A minibinder against a bacterial adenylate cyclase

A binder at this site on an adenylate cyclase from Bacteria candidate phyla must cover small nonpolar patches interspersed with backbone groups and charges of both signs. Burying the patches releases water, but any polar group buried with them needs a new partner. The structures and binding outcomes described here are computational estimates, and none has been measured.

The target sequence, possibly one domain of the enzyme, is: MSNKRNIELEYKFWVKDKEKLIKVLDQKASASKPRQYQSNVMFDNPAGTMQKTDGRIRVRTFGDSGEKTLTYKKPLPPENGAKREIEYEIKFHDPNGQIEKILEAMEFLPTTSYERFQTTWEIDGVHVTLDEYPFADIIEIEGEKKDIERVAQELGFSTQQGLTKPADTLFQEWRKERGLTFKPHMRFDDFDK

The 63-residue starting binder is: MTYEEKAEKLLKKLEKFRKRKLPVGIDEEDFEIFIKFKKNGLEALSEKERKVLKRNLKFYGFI

Predicted complex (target, then binder):
Amino acid sequence: MSNKRNIELEYKFWVKDKEKLIKVLDQKASASKPRQYQSNVMFDNPAGTMQKTDGRIRVRTFGDSGEKTLTYKKPLPPENGAKREIEYEIKFHDPNGQIEKILEAMEFLPTTSYERFQTTWEIDGVHVTLDEYPFADIIEIEGEKKDIERVAQELGFSTQQGLTKPADTLFQEWRKERGLTFKPHMRFDDFDK
Amino acid sequence: MTYEEKAEKLLKKLEKFRKRKLPVGIDEEDFEIFIKFKKNGLEALSEKERKVLKRNLKFYGFI
């Protein structure tokens, strides 16, 4: 039962005309979550345990509220071409920043981070998420494969043009194409033009 | 603890991790500002540079 809840199937696409897309999503959605700032920080220890096991520990902070999630993710072997991941997540409030201190006491420290604004819509049981990163806008469509393909087509996206890499990887590639070196922290302040 | 004392403590931690070649990230430009602070003191930093110090202190949980 719990393993089925931890398997994610999703498609990602670059967004060209964000305003048009938002209008269509607002019109079609049965429910939505308002646009919300996120700060996302990844952690690892001196042994590189997360890197070695292809796992991720993330602390996510929402807006200025102090609400946080602590997430562990690890990929599983694919099944019938579908990506599979273990995901464990708790939600909590931590206005004094204790989770970072707890992680530090265990020798887990920040490795990379990214900021984004996220808006989520529900359309016919499919989650559609707009992520606005400092370097680009990306839409994610999550659900059952048939529903994802149908919704993607309705929104004008070809599933053949889907992105297969995490946004932080895409960010580093975007920098490399521009002759820039690796940058651990993707922050809006560094893109203020 | 003052911002200066907190910034010195964070710099020691970052230096220790870099010696271990750990995947602990700080933007190289930000790290250079910590080095400038160590060498020349807080008063030598511009207002922008002090904001960089503050953002890293917040990020690493010192403030």

Each step mutates the baseline, the best design so far, and is compared with it.

The first step combines Lys13His and Phe59Thr. The binder's Lys13 forms a salt bridge with target Glu104, while Phe59 rests on target Val41, Pro110, Ser113 and His185. The pair is predicted to be tolerated, without gain, and the baseline stands. His13 hydrogen-bonds to Glu104 and touches target Leu109; Thr59 keeps Pro110 and hydrogen-bonds to target Arg187. These new contacts may offset the lost ones.

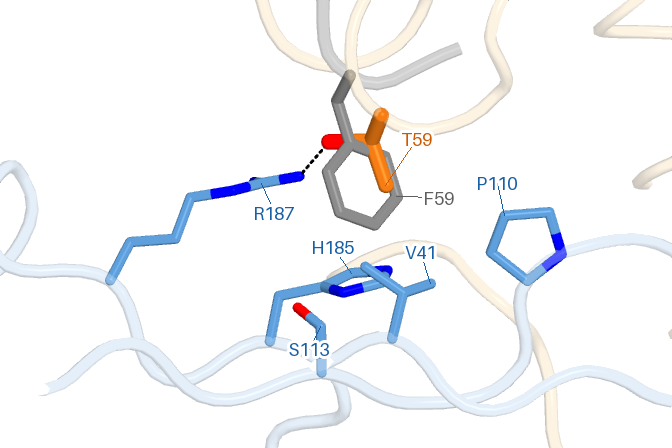
Phe59Thr near target Val41, Pro110, His185 and Arg187, with the old side chain gray, the new one orange and target residues blue. Each close-up shows one of several predicted models, with close polar atoms joined by dashes; the text goes by what most predictions agree on, which may be fewer bonds.

Next come Phe17Tyr and Asp27His. Phe17, in the binder's first helix, touches target Leu109, and loop residue Asp27 pairs with target Lys183 and Arg187. The change is predicted to impair binding severely. No reliable pose emerges, so the cause is uncertain, although histidine removes a charge suited to those basic neighbors.

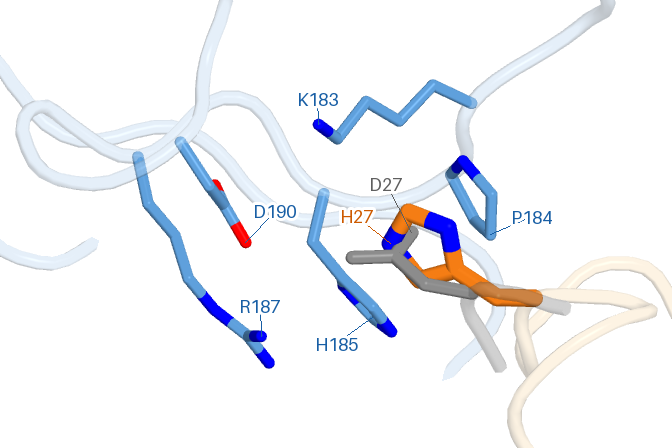
Asp27His near target Lys183, His185 and Arg187.

Pro23Gln and Tyr60Phe alter a loop residue lying on target Thr111 and a third-helix residue lying on target Pro110. Together they are predicted to improve binding, and both enter the baseline. Gln23 hydrogen-bonds to the Thr111 backbone and reaches target Thr112 and Phe182. Phe60 covers Leu109 as well as Pro110, a nonpolar patch that plausibly suits a ring without a hydroxyl. The binder's first helix also gains contacts around target Pro46, so neither mutation can take sole credit.

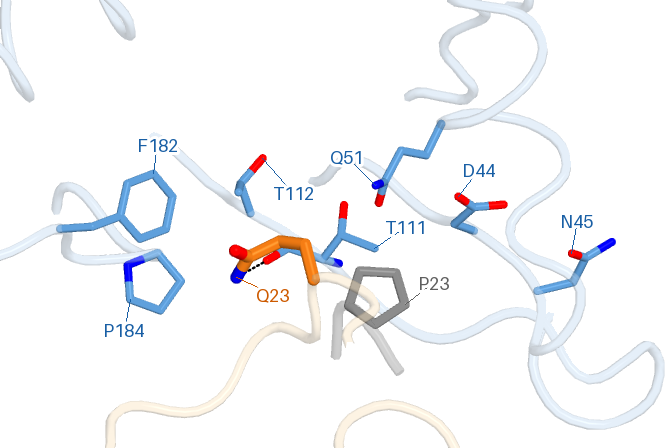
Pro23Gln near target Thr111, Thr112 and Phe182.

Lys13Asn and Gln23Tyr then replace the salt bridge to target Glu104 and the glutamine bonded to target Thr111. This combination is predicted to be highly damaging. The binder has no dependable pose; losing two polar links at once may be responsible, but their shares cannot be separated.

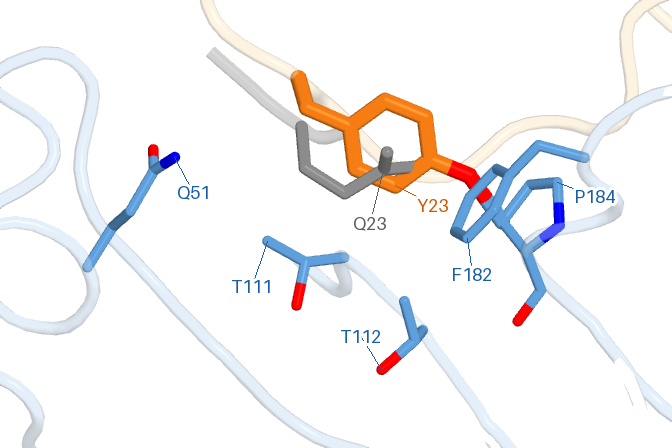
Gln23Tyr near target Thr111, Thr112 and Phe182.

The following step pairs Lys16Glu with Phe17Tyr. Lys16 leans on target Pro46, and Phe17 now spans target Asp44, Asn45, Pro46 and Leu109. The mutations are predicted to impair binding greatly. Glu16 finds no stable partner, and Tyr17 retains only Leu109. Both failed pairs so far that include Tyr17 suggest that a hydroxyl fits poorly here, though neither isolates it.

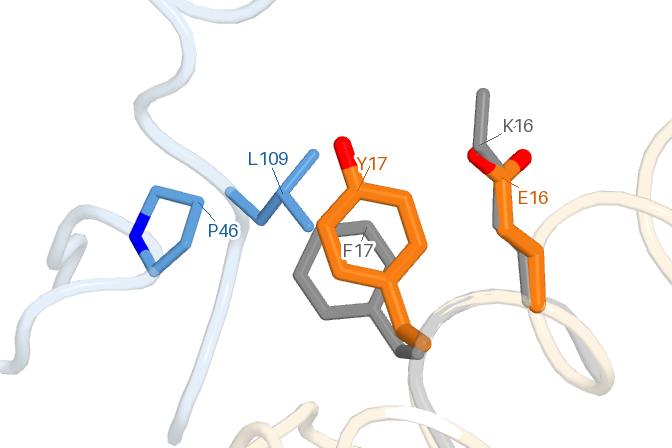
Phe17Tyr and Lys16Glu near target Pro46 and Leu109, with the old binder laid onto the new pose.

Phe60His and Phe62Val change two rings near the binder's C-terminus, one on target Leu109 and Pro110, the other against target Glu104. The step is predicted to be very damaging. His60 holds only Pro110, Val62 makes no lasting contact, and the binder's loop loses hydrogen bonds to Thr111. The smaller replacements probably cover this surface too poorly.

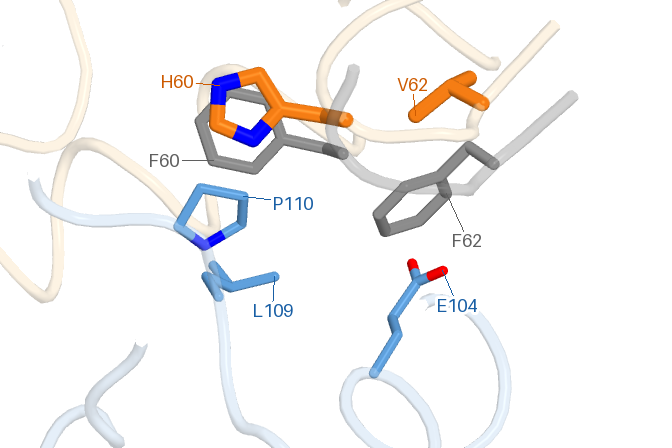
Phe60His and Phe62Val near target Glu104, Leu109 and Pro110.

Gln23Tyr returns alongside Phe59Gln, replacing residues that contact the target at Thr111, Thr112 and Phe182, and at Val41, Pro110 and His185. Binding is predicted to be essentially unchanged, and neither is kept. Tyr23 moves to target Ala47, Gly48 and Gln51, while Gln59 keeps Val41 and Pro110 and hydrogen-bonds to Arg187. Tyrosine can thus be accommodated at 23, which casts suspicion on Lys13Asn in the earlier pair.

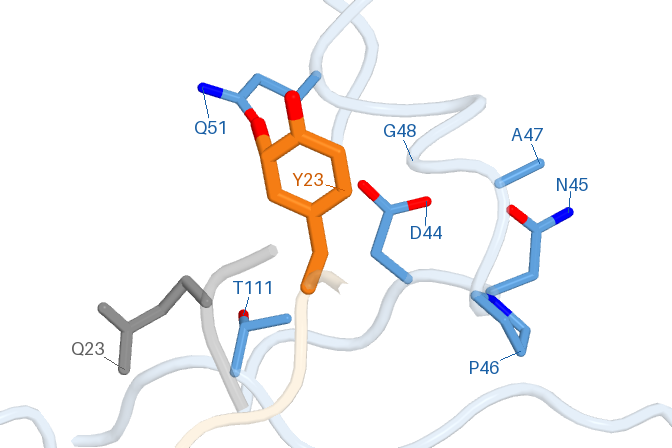
Gln23Tyr near target Ala47, Gly48, Gln51 and Thr111.

Gly25Ala is made alone, in the loop where the glycine backbone hydrogen-bonds to target Pro110, Thr111 and His185. It is predicted to be advantageous and joins the baseline. Ala25 preserves those bonds and adds packing against Pro110, Thr111 and Thr112, although binder Gln23 loses its bond to Thr111. The methyl group likely fills a small gap and may also restrain the loop.

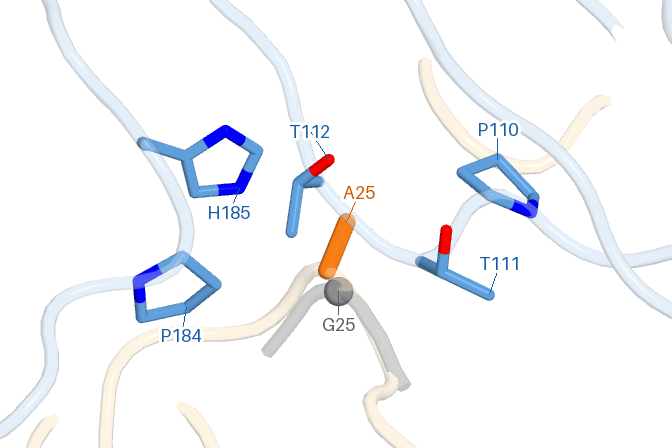
Gly25Ala near target Pro110, Thr111, Thr112 and His185.

In the same loop, Val24Glu and Asp27Trp replace a valine that grazes target Pro110, Thr111 and Pro184 and the aspartate paired with target Lys183 and Arg187. They are predicted to impair binding drastically. No trustworthy pose remains. A charge near nonpolar surface, a bulky ring and the missing salt bridges are all possible causes.

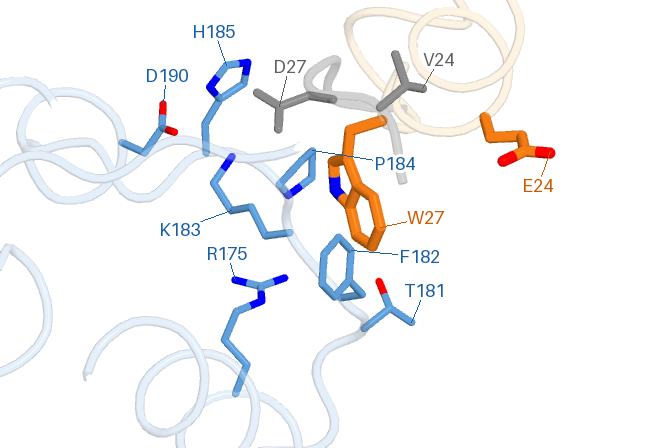
Asp27Trp and Val24Glu near target Lys183, Pro184 and His185, with the variant laid onto the earlier design's pose.

Arg20Gln is coupled with Phe62His. Arg20 lies against target Pro46 and hydrogen-bonds to its backbone, while Phe62 rests on target Glu104. The pair is predicted to be damaging. Gln20 hardly reaches Pro46, and binder Phe60 loses Leu109. His62 gains a hydrogen bond to Glu104, apparently too little to compensate.

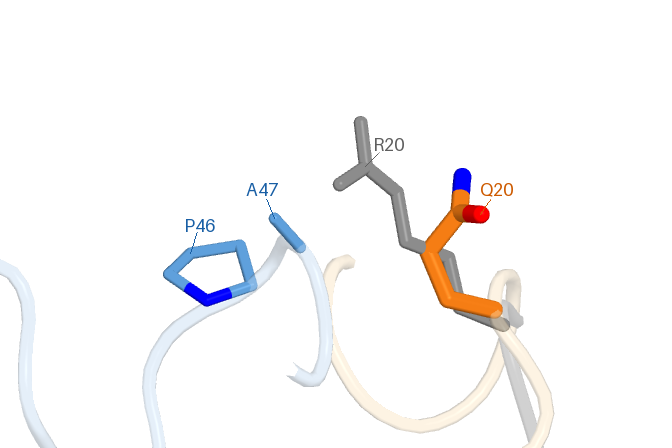
Arg20Gln near target Pro46 and Ala47.

Gln23Pro and Asp27Glu follow. Gln23 now touches only target Thr111 and Phe182, and Asp27 still bridges to target Lys183 and Arg187. This step is predicted to improve binding and becomes the baseline. The restored proline keeps both contacts and may stiffen the loop. Glu27 gives up Arg187 but retains Lys183, and its longer chain lies along target Pro184 and His185. Either mutation could account for the gain.

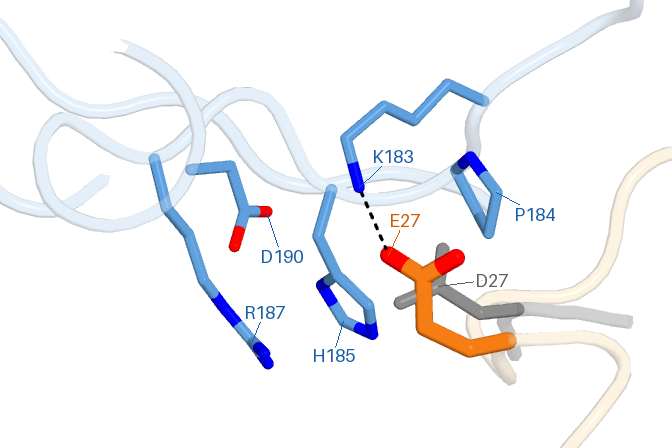
Asp27Glu near target Lys183, Pro184, His185 and Arg187.

Arg20Lys and Pro23Phe exchange the arginine on target Pro46 and the proline on target Thr111 and Phe182. They are predicted to impair binding. Lys20 keeps the backbone hydrogen bond but loses the packing, and Phe23 reaches no new residues. Arginine's flat guanidinium group or proline's rigidity may be missed.

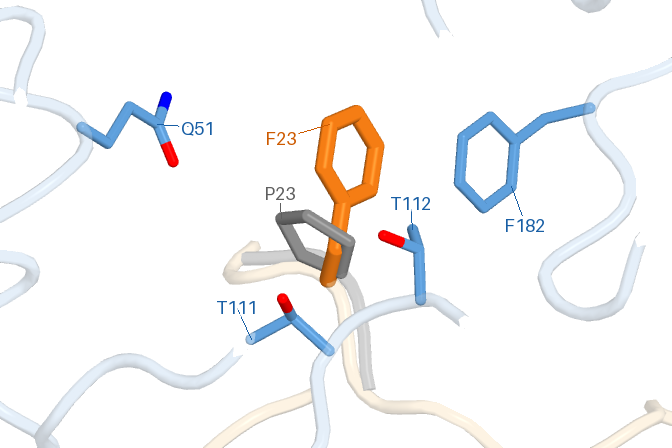
Pro23Phe near target Thr111, Thr112 and Phe182.

Phe59Lys, on its own, replaces the ring lying across target Val41, Pro110 and His185. The mutation is predicted to be damaging. Lys59 hydrogen-bonds to His185 but abandons the packing. Unlike the neutral threonine and glutamine tolerated in earlier pairs, it leaves Pro110 and brings a positive charge near target Arg187, which may explain the difference.

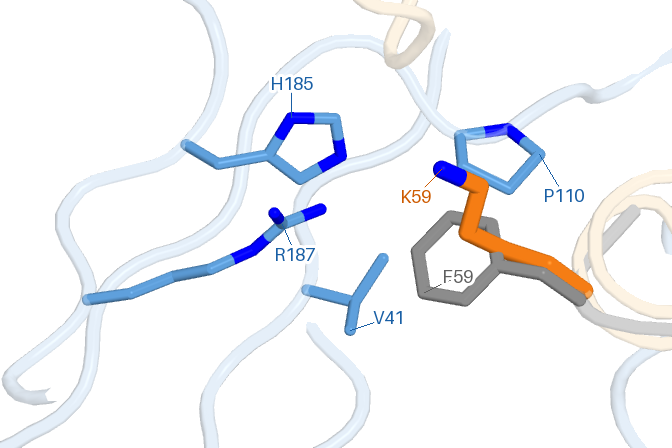
Phe59Lys near target Val41, Pro110, His185 and Arg187.

Another single mutation, Phe17Glu, removes the ring spanning target Asp44, Asn45, Pro46 and Leu109. It is predicted to impair binding sharply. The pose shifts, Glu17 touches only Leu109, and binder Lys16 and Arg20 lose contacts with Pro46. Phenylalanine appears to seat the first helix, whereas a carboxylate is costly to bury and may be repelled by Asp44.

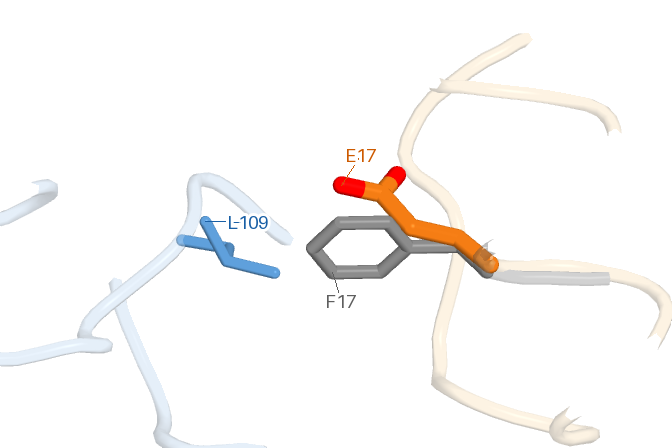
Phe17Glu near target Leu109, with the old binder laid onto the new pose.

Glu27Trp and Ile63Glu alter the glutamate paired with target Lys183 and the terminal isoleucine that brushes target Lys101. These are predicted to be severely damaging. The pose becomes unreliable, as with each earlier ring at 27. That pattern suggests a preference for an acid, although every ring came with a second mutation.

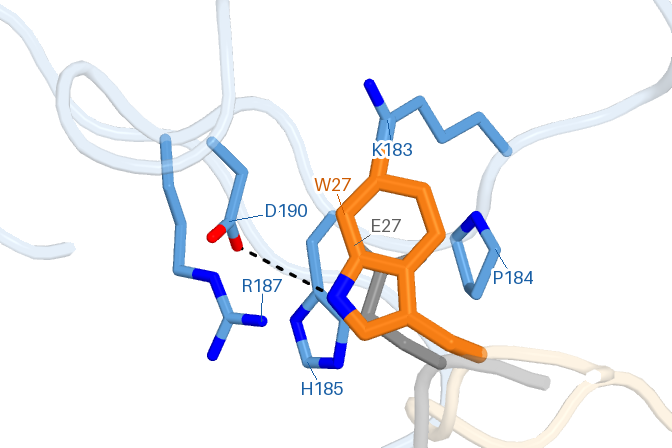
Glu27Trp near target Lys183, Pro184 and His185.

Phe59Met and Gly61Val replace the ring on target Val41, Pro110 and His185 and a glycine just touching target Glu100 and Lys101. The combination is predicted to impair binding strongly. Met59 keeps the same partners, Val61 presses against Glu100 and Lys101, and binder Ala25 loses Thr112. These contacts do not explain so large a loss; valine may strain a backbone shape that needs glycine.

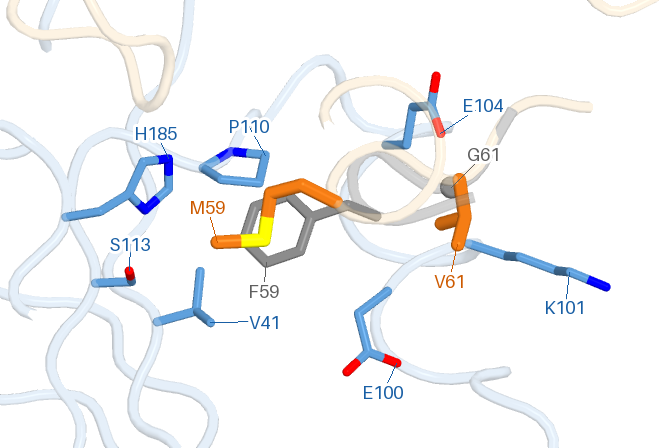
Phe59Met and Gly61Val near target Val41, Glu100, Lys101, Pro110 and His185.

The best design carries Gly25Ala, Asp27Glu and Tyr60Phe, with proline back at 23. It has a confidently modelled interface and is predicted to bind far better than the starting binder.

Its sequence is: MTYEEKAEKLLKKLEKFRKRKLPVAIEEEDFEIFIKFKKNGLEALSEKERKVLKRNLKFFGFI

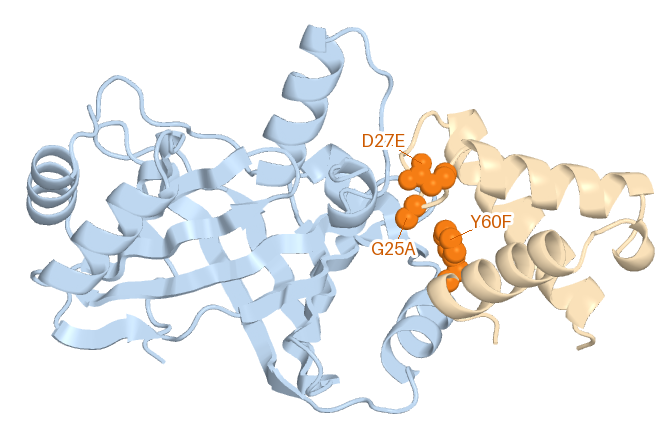
The final complex, with the target pale blue, the binder pale orange and side chains that differ from the start as orange spheres.

The predictions favor a binder that covers the target's Leu109 and Pro110 with nonpolar rings and pairs with the adjoining backbone. On the binder, that means phenylalanine at 17 and 60, and alanine at 25, which adds packing while keeping the backbone hydrogen bonds. Phenylalanine also suits 59, though neutral polar residues can be accommodated there. Around this core, the favored binder residues are Lys13 facing target Glu104, Lys16 and Arg20 on target Pro46, and Glu27 facing target Lys183, with proline at 23, glycine at 61 and phenylalanine at 62. The clearest things to avoid are an acid at 17 and lysine at 59. Rings at 27, tyrosine at 17, histidine at 60 and valine at 61 also look unfavorable, but that evidence comes only from paired mutations.